# Shaping a minibinder for a bacterial thioesterase

The target is a thioesterase from Actinomycetota: MTEPQPTVADATTLESALTQLSLAEVSPILNQGFCESIQLDYLELTGDRVVARWDVGAHLYQPAGIVNGGVYCTVIETVISTGGTVWIGDRGHVVGVNNNTDFLRAVRTGTLTVTATPVHRGRTQQLWQAEIRDEQDRLVSRGQVRLANIEHTEQLAKG

The starting design is a 65-residue minibinder: SRENSPYAHSFAVMVVLKFLAAMEAKAKGASREELEGIFREARRYADGFRTLERYVREFERRTFA

In silico complex, binder last:
Amino acid sequence: MTEPQPTVADATTLESALTQLSLAEVSPILNQGFCESIQLDYLELTGDRVVARWDVGAHLYQPAGIVNGGVYCTVIETVISTGGTVWIGDRGHVVGVNNNTDFLRAVRTGTLTVTATPVHRGRTQQLWQAEIRDEQDRLVSRGQVRLANIEHTEQLAKG
Amino acid sequence: SRENSPYAHSFAVMVVLKFLAAMEAKAKGASREELEGIFREARRYADGFRTLERYVREFERRTFA
């Protein structure tokens, strides 16, 4: 019996895994501060799409023993701000100015996945949406965040 | 601390993007000068944010080790 040989699909899967390992090495800096209690694991991080996941534990509960809705607000705000920052790049910065988040399903355990995508991106604002789903792909929460773009003035930046 | 600035997250994201760029460039055989240029940009984004400055120093050190 010979060992399986790699295929084109296997090589593509390996490249994807190596990309995710790079993100896992450097993205923990994004969990500094409030997100330290959540520990997002970023799986995709682009200006057109952000995907992250986290494990639910009792430290995230509200008093009745289910995940605090504020966790969903925080996760959605953070991943949308990340995506909007990637998109604007070195042209400026973003700040969140409105977060509207719905809480749709109680959760006590497991891994949750957030997916953020843009709705509108213009000169002064961005609108993004995000969905949070459980391991059975059920919708747990969804929301929208509006970002204000704060663009840099032109500077002598040639170096 | 400046880490409570409303812009702090944006700067952290840009630092991460520069780290990813440095990892890709190193894997492709980039020169020391090219890598130093990428870290110069990372330091610009980290300037004034004590935690980010520490992350950039540590990652740069590992990259050139």

The binder's first helix lies along a largely hydrophobic stretch of the target formed by Leu23, Val26, Ile29, Leu30, Thr82, Thr85 and Val86. Its front end and the preceding loop meet a strand carrying the target's His93 and Val95, while its third helix reaches the target's Glu25, Ile29 and Gln32.

All structures and binding outcomes here are computational predictions, and none has been measured.

## 1. What do valine 16 to isoleucine and tyrosine 55 to leucine do?

Predicted affinity decreases sharply. In the starting binder, Val16 nestles among the target's Val26, Ile29 and Leu30, and Tyr55 hydrogen-bonds to the target's Gln32. The candidate cannot be placed reliably, so its contacts are unknown and neither substitution can be singled out.

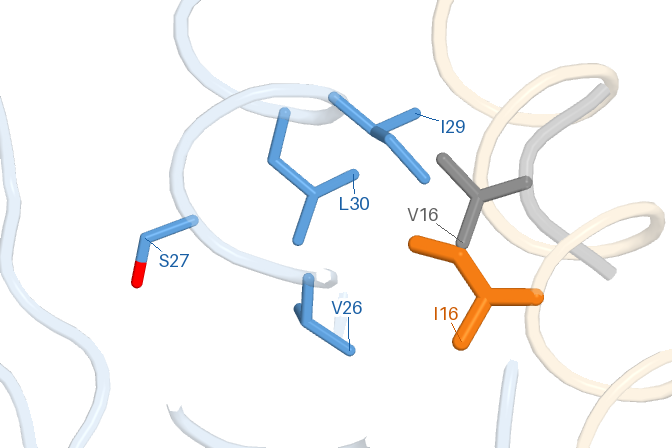
Valine 16 to isoleucine near the target's Val26, Ile29 and Leu30, with the old side chain gray, the new one orange and target residues blue. Throughout, dashed lines are the polar contacts of just the one model drawn; the text follows the consensus of the predictions, so the two can differ.

## 2. How does leucine 17 to phenylalanine fare?

It is a poorer predicted binder. Both side chains touch the target's Val86, so the ring finds no new partner, while the binder's Phe59 loses the target's Val26. The extra bulk may disturb how the helices sit.

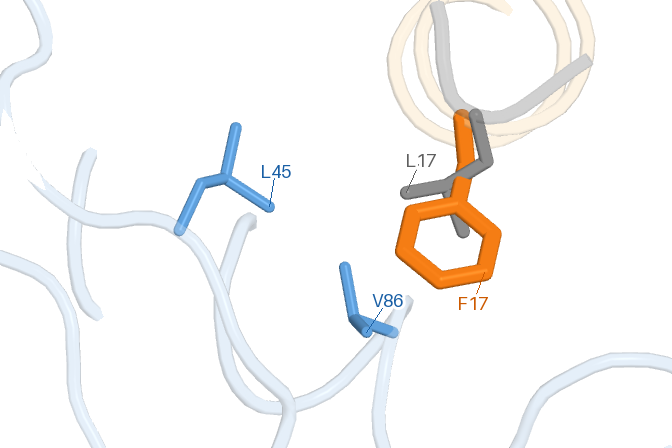
Leucine 17 to phenylalanine beside the target's Leu45 and Val86.

## 3. What about phenylalanine 11 to tyrosine with phenylalanine 49 to histidine?

The modelled interface improves. Tyr11 keeps an aromatic ring against the target's His93, and His49 grazes the target's Gln32, where phenylalanine had no steady contact. More polar rings may suit these polar neighbours, but the binder's Ser10 also loses hydrogen bonds, and the contacts give no clear explanation. Both substitutions carry forward into the best design so far.

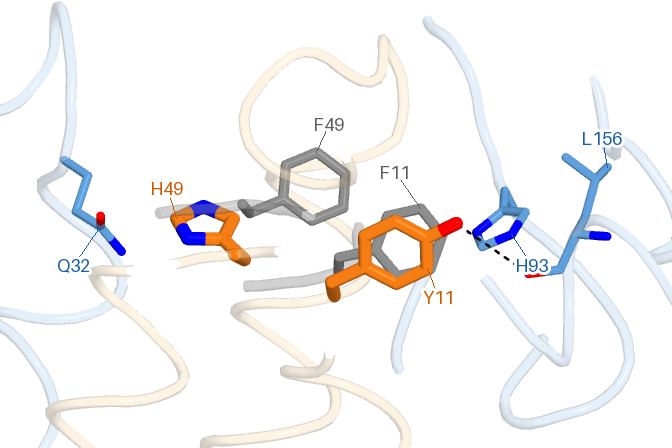
Phenylalanine 11 to tyrosine and phenylalanine 49 to histidine, with the target's Gln32, His93 and Leu156.

## 4. Is there room for leucine 20 to phenylalanine and leucine 52 to phenylalanine?

The predicted effect is strongly negative. The binder's Leu20 fits against the target's Ser22, Leu23 and Val26, but Phe20 keeps only Ser22. Phe52 sits more firmly on the target's Ile29 and Gln32 than leucine does. The lost hydrophobic fit at position 20 is a plausible cause, though the pair cannot be separated.

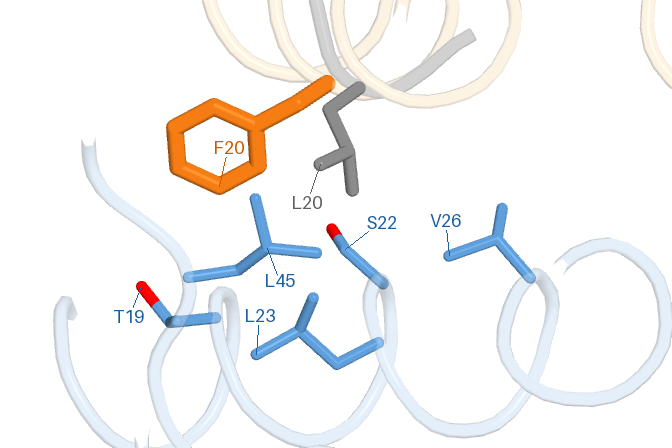
Leucine 20 to phenylalanine near the target's Ser22, Leu23 and Val26.

## 5. What follows from histidine 9 to phenylalanine and valine 16 to alanine?

Predicted affinity decreases. Phe9 spreads over the target's Thr78, Ser81 and Thr82 but cannot make histidine's hydrogen bond to Thr82. The smaller Ala16 no longer reaches the target's Ile29. Either loss could outweigh the added contact.

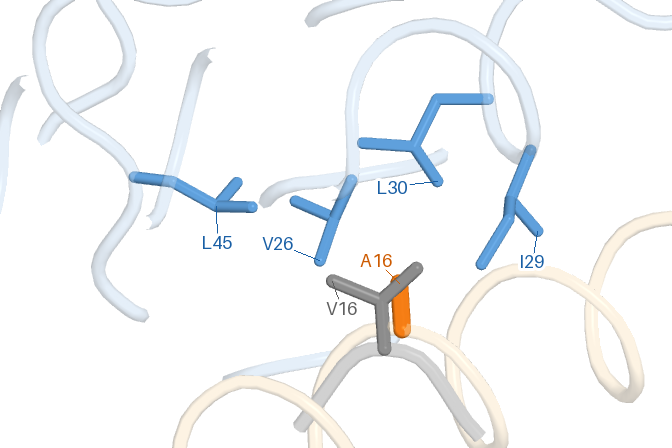
Valine 16 to alanine near the target's Val26, Ile29 and Leu30.

## 6. What does alanine 12 to tryptophan bring?

It is predicted to be deleterious. The binder's Ala12 only brushes the target's Ile29, Leu30 and Gln32, whereas tryptophan presses against Ile29 and Gln32, and hydrogen bonds appear elsewhere. These gains do not explain the result; perhaps so large a ring crowds the helix.

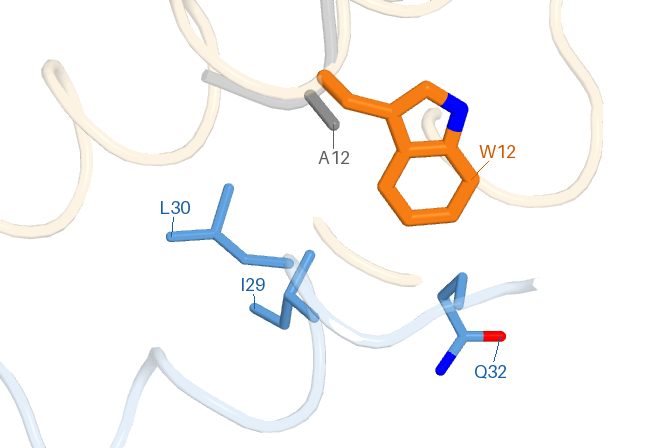
Alanine 12 to tryptophan beside the target's Ile29, Leu30 and Gln32.

## 7. Does phenylalanine 39 to tyrosine matter?

Yes, this candidate is a better predicted binder. Position 39, on the binder's second helix, has no steady target contact with either ring. However, the binder's Phe59 gains contact with the target's Val26 and Ile29, suggesting that the added hydroxyl acts indirectly by adjusting the helix bundle. Tyr39 joins Tyr11 and His49 in the best design so far.

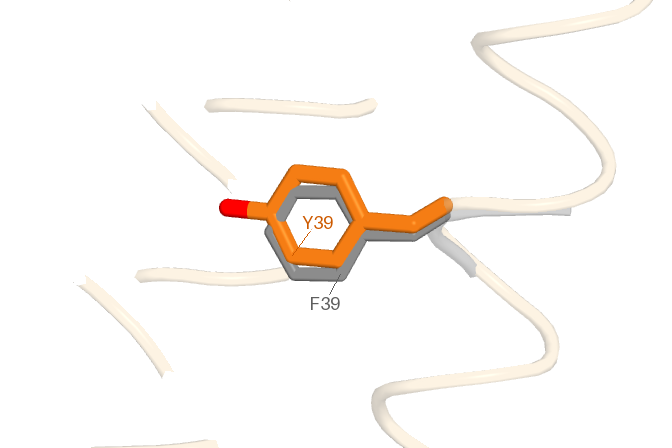
Phenylalanine 39 to tyrosine, with no target residue close enough to draw.

## 8. How do methionine 14 to leucine and leucine 20 to asparagine play out?

The modelled interface deteriorates, and the binder shifts position. Leu14 touches the target's Thr85 instead of Gly89. Asn20 leaves its hydrophobic partners and hydrogen-bonds to the target backbone at Thr19, Gln20 and Leu21. The binder's Val16, Phe19 and Met23 all lose contacts, which the new polar bonds apparently cannot replace.

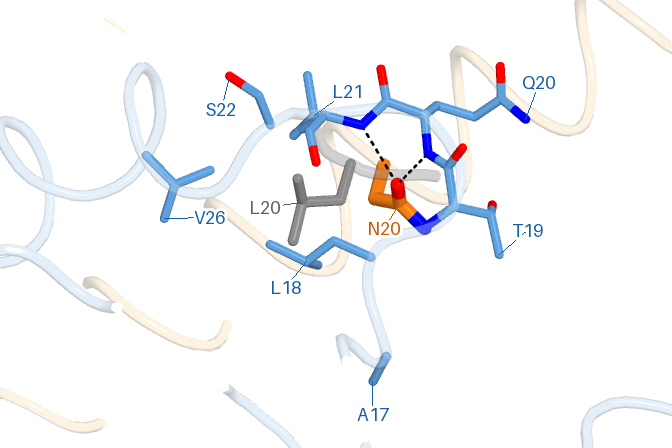
Leucine 20 to asparagine near the target's Thr19, Gln20 and Leu21.

## 9. What happens with phenylalanine 59 to tryptophan and arginine 62 to serine?

The predicted effect is negative. Trp59 keeps the target's Glu25 and Val26 but loses Ile29. Short, uncharged Ser62 cannot replace arginine's salt bridge to Glu25. Both changes may loosen the third helix's hold.

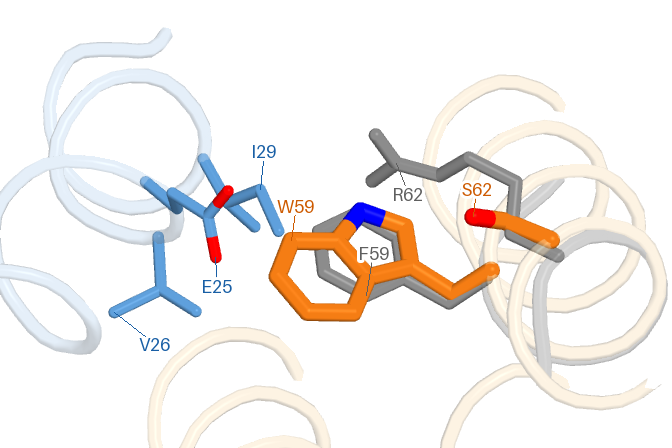
Phenylalanine 59 to tryptophan and arginine 62 to serine, with the target's Glu25, Val26 and Ile29.

## 10. Can leucine 20 to methionine serve?

This candidate is a poorer predicted binder than the best design so far. Methionine still meets the target's Leu23 and Val26 but loses Ser22. Since both side chains are hydrophobic, leucine's branched shape seems to matter too.

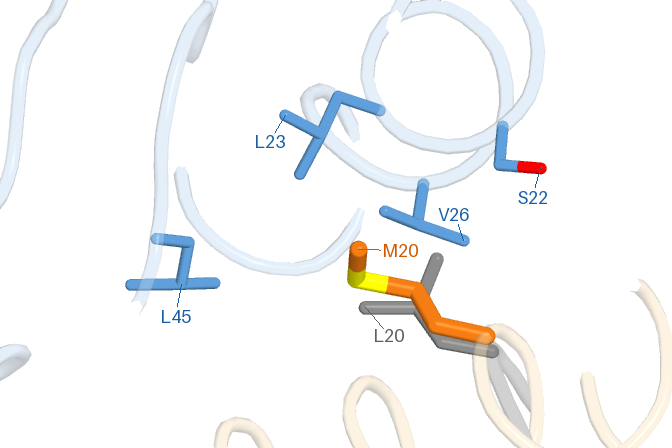
Leucine 20 to methionine near the target's Ser22, Leu23 and Val26.

## 11. What comes of alanine 12 to leucine and tyrosine 55 to arginine?

Together they lower predicted affinity. Leu12 makes fuller contact with the target's Ile29, Leu30 and Gln32. Arg55 stays on Ile29 and hydrogen-bonds to Gln32, though the binder's Thr51 loses its contact there. As with tryptophan at position 12, a candidate with more contact is not necessarily favored.

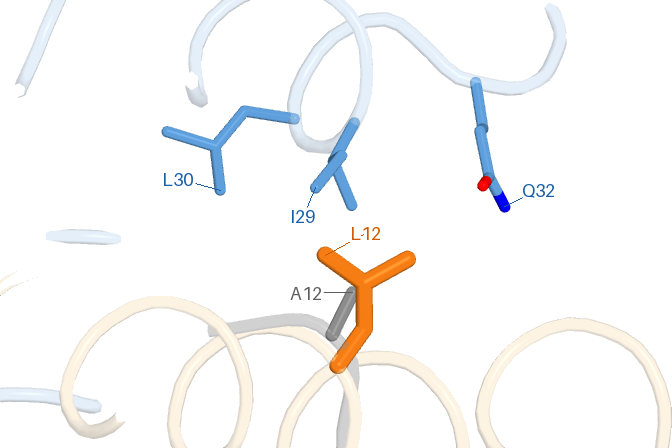
Alanine 12 to leucine beside the target's Ile29, Leu30 and Gln32.

## 12. How do phenylalanine 19 to glutamine and methionine 23 to isoleucine compare?

The pair is predicted to be highly deleterious. Beforehand, the binder's Phe19 covers the target's Val26 and Ile29, and its Met23 touches the target's Ser22. No trustworthy binding arrangement emerges afterwards, so the cost of putting a polar amide over that hydrophobic surface is only a possible explanation.

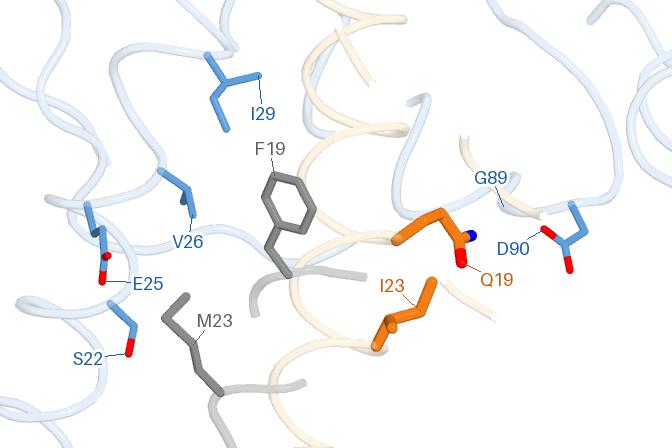
Phenylalanine 19 to glutamine and methionine 23 to isoleucine, overlaid on the earlier design's pose near the target's Ser22, Val26 and Ile29.

## 13. What is the effect of tyrosine 11 to lysine?

Predicted affinity falls steeply. The binder's Tyr11 rests against the target's His93, while lysine finds no steady partner. A flexible, charged chain probably cannot stand in for the ring's flat face.

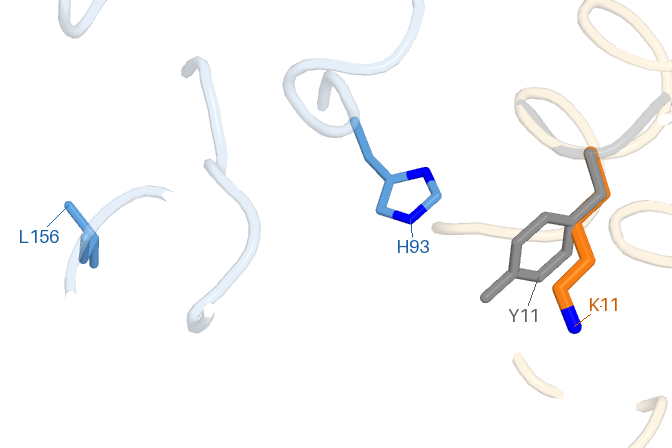
Tyrosine 11 to lysine near the target's His93 and Leu156.

## 14. And tyrosine 11 to arginine with tyrosine 55 to phenylalanine?

This is a much poorer predicted binder. Arg11 loses the target's His93, while Phe55 keeps tyrosine's contact with the target's Ile29. The resemblance to lysine points toward position 11, without ruling out a cost at 55.

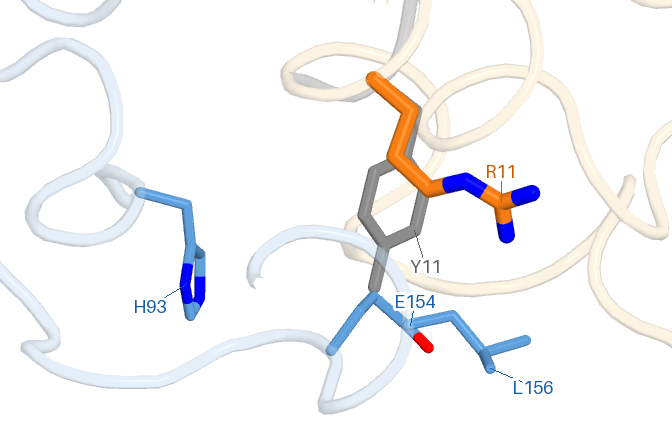
Tyrosine 11 to arginine near the target's His93, Glu154 and Leu156.

## 15. Where do histidine 9 to leucine and tyrosine 55 to phenylalanine lead?

The modelled interface deteriorates greatly. Leu9 touches the target's Ser81 but gives up the hydrogen bond to Thr82, as Phe9 did. That suggests a polar partner suits this spot. Phe55 again keeps the target's Ile29, but it appears only in pairs, so its share is unknown.

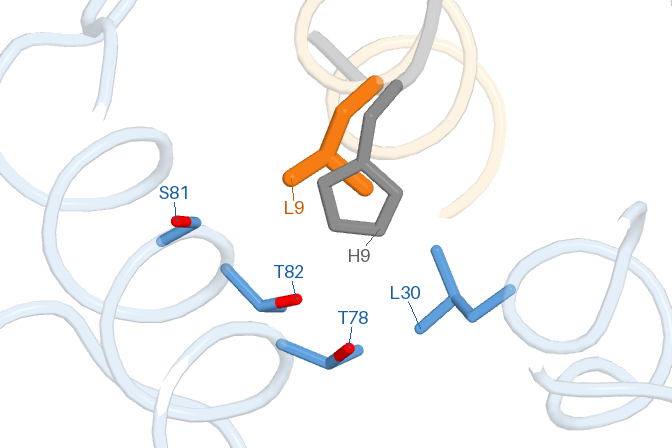
Histidine 9 to leucine near the target's Thr78, Ser81 and Thr82.

## 16. What do tyrosine 7 to tryptophan and phenylalanine 59 to glutamine change?

Their predicted effect is negative. Trp7, in the binder's opening loop, adds the target's Ile150 to its contacts with His93 and Val95. Gln59 loses the target's Val26 and Ile29 and only skims Glu25. Uncovering that hydrophobic patch may cost more than the larger ring gains.

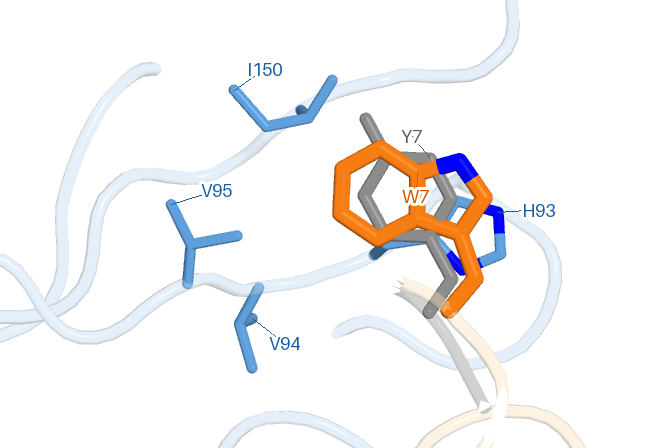
Tyrosine 7 to tryptophan near the target's His93, Val95 and Ile150.

## 17. How does tyrosine 55 to arginine do alone?

Predicted affinity decreases. Both residues contact the target's Ile29, so the partners alone do not explain it, though a ring may cover isoleucine better than a charged chain. Arg55 could therefore account for the decline in candidate 11, leaving Leu12's effect unresolved.

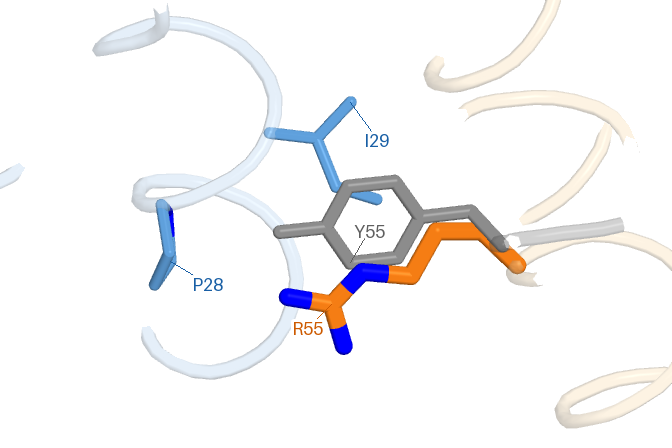
Tyrosine 55 to arginine beside the target's Pro28 and Ile29.

## 18. What about leucine 20 to glutamine?

It is predicted to be strongly deleterious. Glutamine keeps the target's Leu23 but loses Ser22 and Val26. Its larger cost than methionine's suggests that this spot needs hydrophobicity as well as shape.

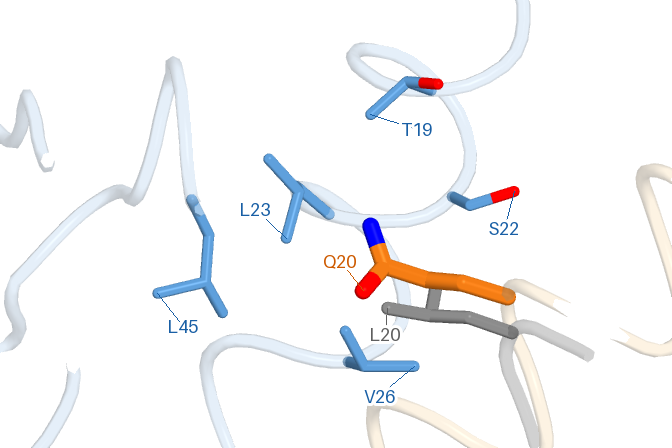
Leucine 20 to glutamine near the target's Ser22, Leu23 and Val26.

## 19. What does tyrosine 11 to glutamate do?

The predicted effect is large and negative. Glutamate scarcely reaches the target's His93, and a new salt bridge from the binder's Lys18 to the target's Asp90 does not compensate. Both charges fare badly at position 11, consistent with the aromatic ring being what counts.

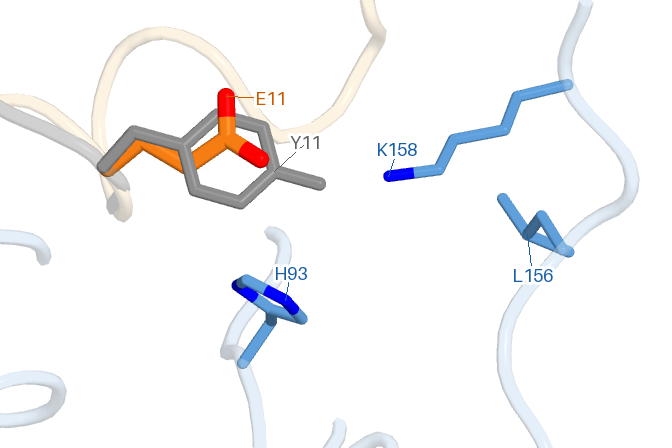
Tyrosine 11 to glutamate near the target's His93, Leu156 and Lys158.

## What this target wants from a binder

The best design overall is candidate 7, carrying Tyr11, Tyr39 and His49: SRENSPYAHSYAVMVVLKFLAAMEAKAKGASREELEGIYREARRYADGHRTLERYVREFERRTFA

It is a far better predicted binder than the start, with a confidently modelled interface.

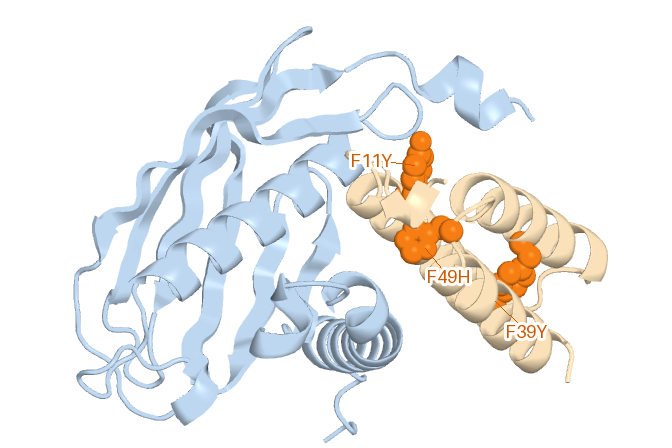
The final complex, with the target pale blue, the binder pale orange and the side chains that differ from the start as orange spheres.

The predictions favor a closely fitted hydrophobic face on the binder's first helix. Leu20 suits the target's Ser22, Leu23 and Val26, and Leu17 suits its Val86. The binder's Val16 and Phe19 cover the target's Val26 and Ile29, joined by Phe59 from the third helix, although these three were changed only in pairs.

Around that core, the models favor an aromatic ring at binder position 11 against the target's His93, and tyrosine over arginine at 55 against Ile29. They also support, less directly, keeping the binder's His9 hydrogen bond to Thr82 and its Arg62 salt bridge to Glu25. Tyr39 appears to help from outside the interface.

The predictions argue against charge at binder position 11, polar or differently shaped residues at 20, and bulky rings at 12 and 17. On this target, extra contact tends to be a poor trade for a fit that is already snug.